# Side-chain chemistry of a minibinder against an Arabidopsis lipid transfer protein

A protein surface that mixes hydrophobic and charged side chains poses a chemical problem: a binder must shield the oily groups from water without burying unpaired charges. Such a site lay on the helices of non-specific lipid transfer protein GPI-anchored 8 from *Arabidopsis thaliana*, the target of a 71-residue minibinder.

Target sequence: QFFGDVQQAMRCVAKLMPCQPYIHLSIPPPPLCCNPMKQIAEKDVSCLCTAFKHPDLLRFLALTKENAIKILDSCGINHDPSVCNKTNPSSPAALPEAATS

Starting binder: NNVNYTRRELKTIIRIEERKIERQIKKLPKEKRKTGRRFFREVKSAKNPEDKKDLLIFLLTVIRKPIKAQQ

Folding the sequences together gives this model.
Amino acid sequence: QFFGDVQQAMRCVAKLMPCQPYIHLSIPPPPLCCNPMKQIAEKDVSCLCTAFKHPDLLRFLALTKENAIKILDSCGINHDPSVCNKTNPSSPAALPEAATS
Amino acid sequence: NNVNYTRRELKTIIRIEERKIERQIKKLPKEKRKTGRRFFREVKSAKNPEDKKDLLIFLLTVIRKPIKAQQ
Repeated sequence: QFFGDVQQAMRCVAKLMPCQPYIHLSIPPPPLCCNPMKQIAEKDVSCLCTAFKHPDLLRFLALTKENAIKILDSCGINHDPSVCNKTNPSSPAALPEAATS
Repeated sequence: NNVNYTRRELKTIIRIEERKIERQIKKLPKEKRKTGRRFFREVKSAKNPEDKKDLLIFLLTVIRKPIKAQQ
């Protein structure tokens, strides 16, 4: 576990606490949940990726990566399910030349 | 931000929340106490007082709730 990384993961999950009542439900979450989720997915996806690196934290909170993806889908948020598996640490738009010399 | 806390108020809030968390960790199931203490230590190391306050409140909220996914 990385020091400070847990704090970032907790900060991210704390923003999504309004979503917690809906993680086990099949109904669309309200804007109180979906708005922070959308902001994170658009502007701070590394926040989610950091949280996903800490399964002990997620489990302590009764959350899983799958729950978060379900909430994204239920909120109608366009997301790339593979974004955290990428080897590129930069934004795709910021590094068009990473594959060339 | 609807609430602006002074630095002194933040210190007081932080101290109160830390005491609450200490008591609540002792009430956790034995297998979750180590994890709770680890996360408490991580939050206590936060440098920004506003972040620390928010993280402490979050941790306390989580600790007080029954953890349903494992039941």

The binder's second and third helices faced target V6, M10, F60 and L61, with Q7, R11 and D56 nearby. Each mutant was built on and compared with the baseline, the best design up to that point. However reasonable they seem, all structures and binding outcomes here were computed, not measured.

## G36A, R38Y and V62A

Binder G36 grazed target F60, R38 had no lasting contact, and V62 rested against target F60 and L61. Here the mutations slightly raised predicted binding, and the mutant became the baseline.

A36 now met F60 and Y38 met target V6, although binder A62 and L28 lost F60. The added nonpolar contact may have narrowly outweighed those losses.

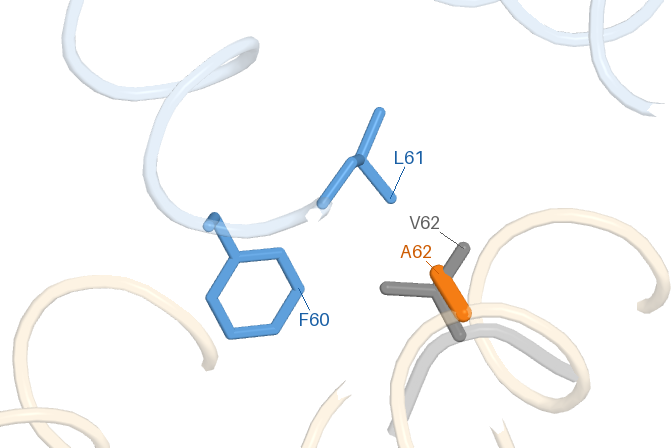
V62A beside target F60 and L61, with the old side chain gray, the new one orange and target residues blue. In every panel, a dashed line is a polar contact in that particular model; the description keeps to bonds found in a majority of the models.

## V43W, L55Y and F58L

All three original residues touched target M10; L55 also reached Q7 and R11, and F58 reached V13, A14, M17 and L61. The mutations severely compromised predicted affinity.

No reliable bound arrangement emerged. Crowding around M10 and loss of the broadly engaged phenyl ring were both plausible causes.

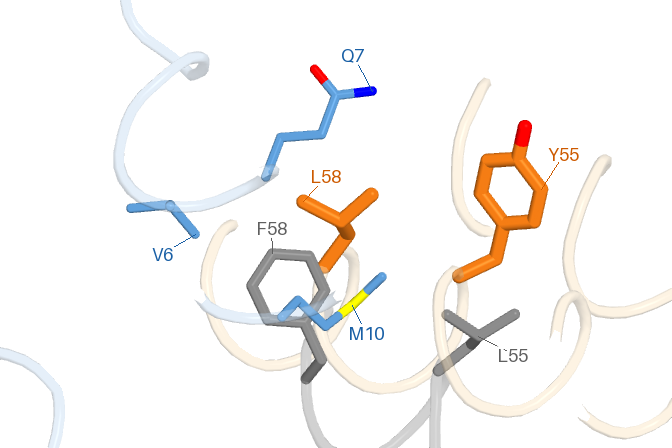
F58L and L55Y near target V6, Q7 and M10, with the old binder superimposed on the new pose.

## L59M and A62M

Binder L59 lay against target M10, and binder A62 against target L61. In simulations of the complex, the double mutant was predicted to bind less favorably than the baseline.

Both methionines kept these contacts, and M62 added target M17. Elsewhere the binder gained contacts with target F2 and F60, but T35 lost F60 and L55 lost Q7. The methionines may have disturbed the fit, though the contacts gave no clear explanation.

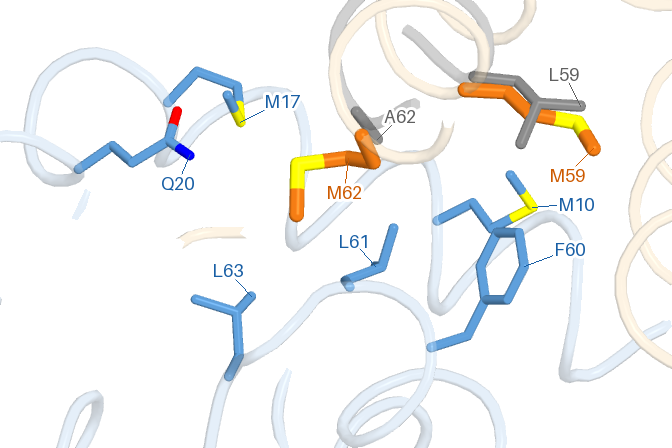
A62M and L59M with target M10, M17, F60 and L61.

## F39I and F58Q

Binder F39 spanned target V6, M10, D56, L57 and F60, while F58 covered the adjoining hydrophobic patch. The binder was changed by F39I and F58Q, and what followed was a large impairment of predicted binding.

The complex could not be modelled with confidence. The rings probably served as anchors, but their simultaneous removal left their separate contributions unknown.

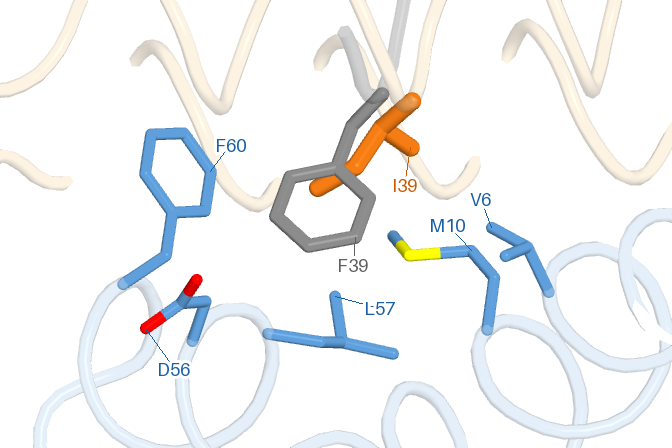
F39I among target V6, M10, D56, L57 and F60.

## Y38V, A46Q and P66W

Binder Y38 contacted target V6, loop residue A46 brushed Q7, and P66 touched L61. Against the target, this form was predicted to perform far worse than the baseline.

Its placement was too uncertain to interpret. Valine's weak helix preference or tryptophan's bulk might have contributed.

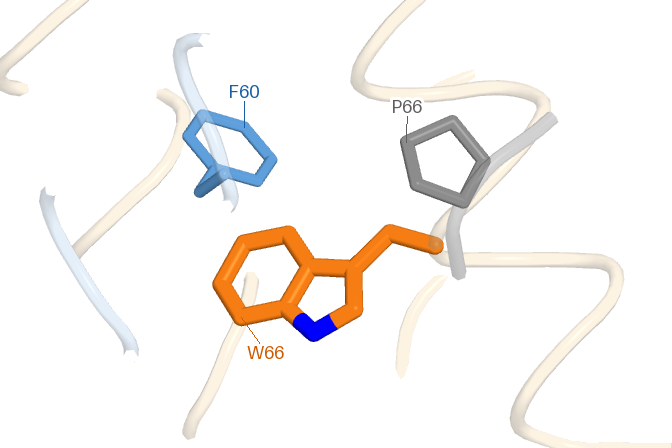
P66W near target F60, with the old binder overlaid on the new pose.

## Y38I, S45M and L59F

Binder Y38 and L59 leaned on target V6 and M10, respectively, and S45 hydrogen-bonded to Q7. Here the mutations sharply lowered predicted binding.

No dependable pose was found. Methionine lacked serine's hydrogen-bonding hydroxyl, but either accompanying mutation could also have been responsible.

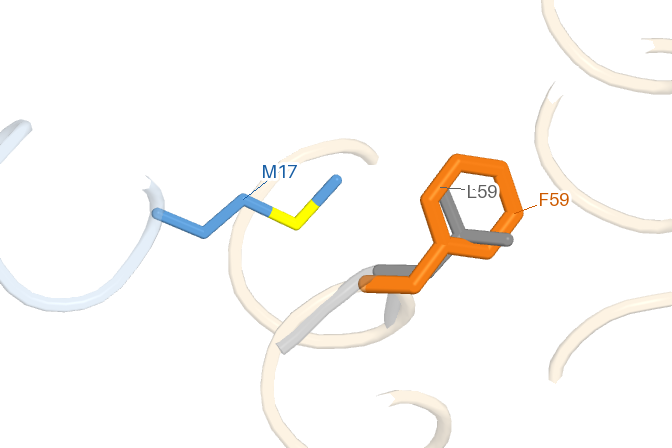
L59F near target M17, with the old binder aligned to the new pose.

## S45H, A62F and A69Y

Binder S45 bonded to target Q7, binder A62 met target L61, and A69 skimmed the target's own A62. The mutations greatly compromised computed affinity.

The binding geometry remained unresolved. Replacing small side chains with rings may have kept the helices from approaching the target closely.

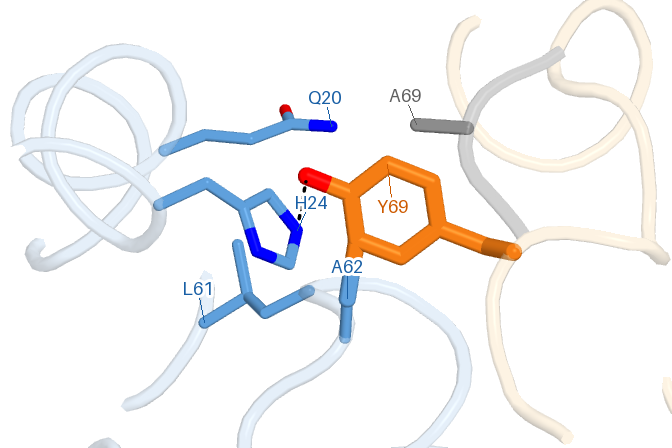
A69Y with target Q20, H24, L61 and A62.

## T35L, V43E and D51E

Binder T35 touched target F60, V43 touched M10, and D51 formed a salt bridge with R11. In simulations, this variant's computed binding was about as favorable as that of the baseline, which was retained.

The pose shifted. L35 reached target D56 and R59 as well as F60, and Y38 engaged target P96 and the E97 backbone. However, E43 and L59 lost M10, F58 lost M17, the salt bridge disappeared, and binder E42 approached the similarly charged E97. Gains and losses apparently cancelled.

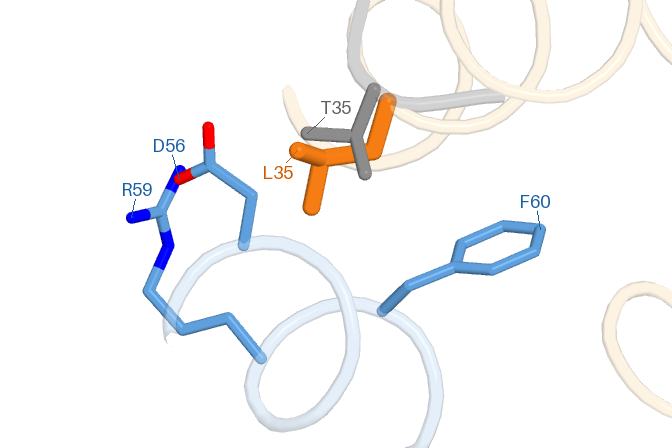
T35L beside target D56, R59 and F60, with the old binder superimposed on the new pose.

## E42A, K65V and K68R

Binder E42 lay against target V6 and hydrogen-bonded through its backbone to Q7; neither lysine had a persistent target partner. The binder was changed by E42A, K65V and K68R. What followed was enhanced predicted binding, and all three entered the baseline.

A42 preserved glutamate's interactions, and both it and Y38 gained target F3. V65 only brushed the target, and R68 made no steady contact. Removing a charge beside F3 and V6 probably helped, although that mutation was not tested alone.

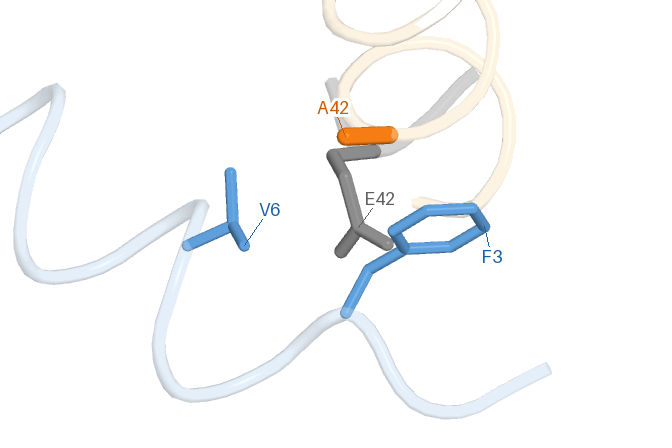
E42A beside target F3 and V6.

## K32N, A36G and Y38R

Binder K32 and A36 contacted target F60, while Y38 covered F3 and V6. Against the target, this form was predicted to perform worse than the baseline.

N32 kept F60, but G36 scarcely reached it. R38 exchanged its nonpolar contacts for a hydrogen bond to target H54 and a salt bridge with D56. Binder A42 also lost F3, and F58 lost L61. The new polar bonds and some packing gained elsewhere seemingly failed to compensate, and glycine may have loosened the helix.

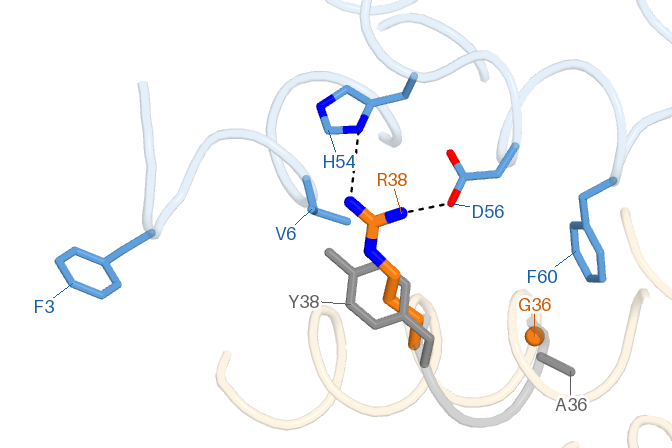
Y38R and A36G with target F3, V6, H54, D56 and F60.

## I13V, K32Q and A42E

Binder I13, in the first helix, had no stable target contact; K32 met target F60, and A42 met F3 and V6 while bonding to Q7. Here the mutations lowered predicted binding.

V13 stayed unengaged, Q32 only grazed F60, and both E42 and Y38 lost F3. New contacts from binder I67 and R68 to target A62 and H24 evidently did not make up the difference. The reversal supported, without proving, a preference for alanine at position 42.

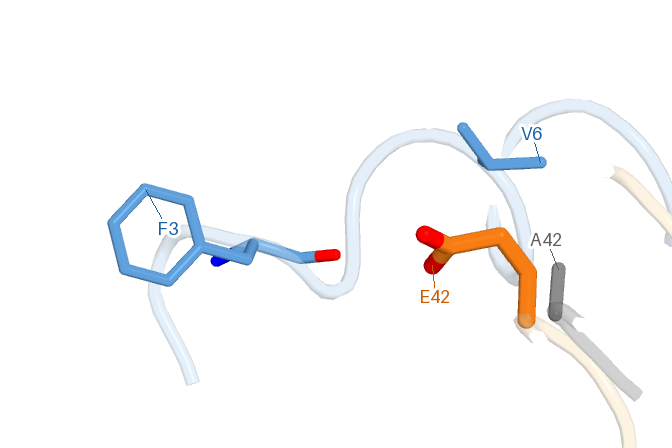
A42E beside target F3 and V6.

## K47P and P66V

In this baseline, neither loop residue K47 nor third-helix P66 held a steady target contact. The mutations strongly boosted predicted affinity, and both were carried forward.

V66 settled against target F60, binder L28 regained that ring, and P47 remained unengaged. Valine may have added hydrophobic cover while restoring a helical backbone hydrogen bond, and proline may have stiffened the loop. Their effects could not be separated.

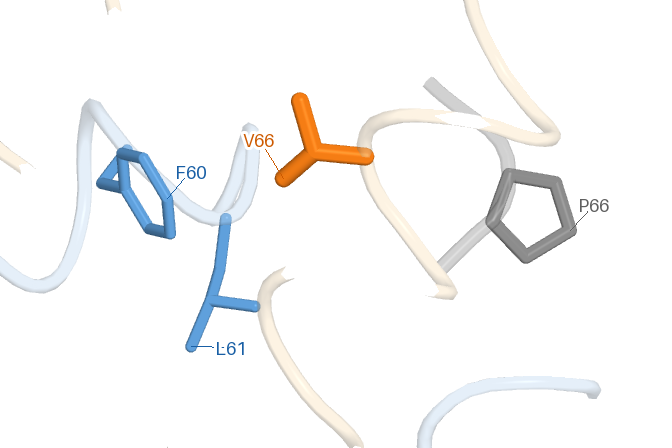
P66V near target F60 and L61, with the old binder overlaid on the new pose.

## Y38R, S45A and V65R

Binder Y38 covered target F3 and V6, S45 touched F3 and bonded to Q7, and V65 now rested on Q20. In simulations, this variant was predicted to bind less favorably than the baseline.

R38 again paired with target D56, and R65 hydrogen-bonded to Q20 and the M17 backbone. A45 kept F3 but lost the Q7 bond; among other rearrangements, F39 lost V6 and L55 lost M10. Polar bonds, which compete with water, again seemed a poor exchange for hydrophobic packing.

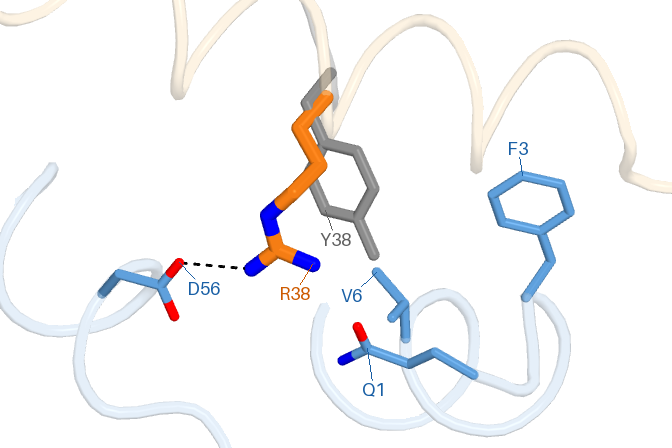
Y38R with target Q1, F3, V6 and D56.

## A36L, L55W and F58N

Binder A36 adjoined target F60, L55 contacted Q7, M10 and R11, and F58 spanned M10, V13, A14, M17, L57 and L61. The binder was changed by A36L, L55W and F58N, and a large impairment of predicted binding followed.

No trustworthy pose resulted. Polar asparagine was probably ill suited to the hydrophobic patch, and the enlarged side chains may have clashed.

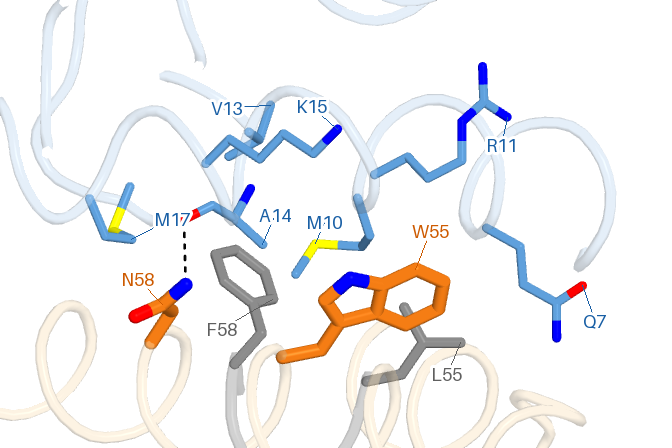
F58N and L55W with target Q7, M10, R11, V13, A14 and M17.

## The final design and the target's preferences

The best design carried G36A, R38Y, E42A, K47P, V62A, K65V, P66V and K68R. It was predicted to bind far better than the starting binder, with a confidently modelled interface.

Final binder: NNVNYTRRELKTIIRIEERKIERQIKKLPKEKRKTARYFFRAVKSAPNPEDKKDLLIFLLTAIRVVIRAQQ

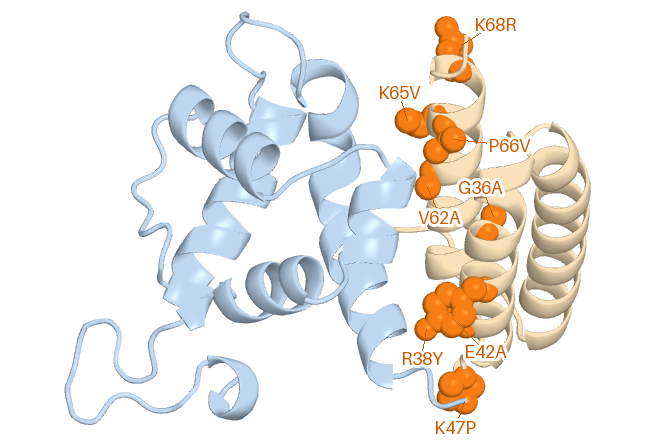
The final complex, with the target pale blue, the binder pale orange and side chains that differ from the start as orange spheres.

The predictions favored a hydrophobic interface centered on binder F39 and F58, with V43 and L55 against target M10. Target F60 was surrounded by binder L28, K32, T35, A36, F39, I63 and V66, while tyrosine at 38 and alanine at 42 suited the patch formed by target F3 and V6. Binder S45 and D51 supplied short polar partners for target Q7 and R11, although one mutant lost the salt bridge without net cost. Alanine at binder position 62, and proline in the loop rather than the third helix, also belonged to the favored combinations.

The predictions disfavored mutants that replaced either central phenylalanine, put aromatic bulk at binder position 55, enlarged positions 45 or 62, or traded Y38 for arginine. Because every mutant combined mutations, these preferences remained inferences about individual positions.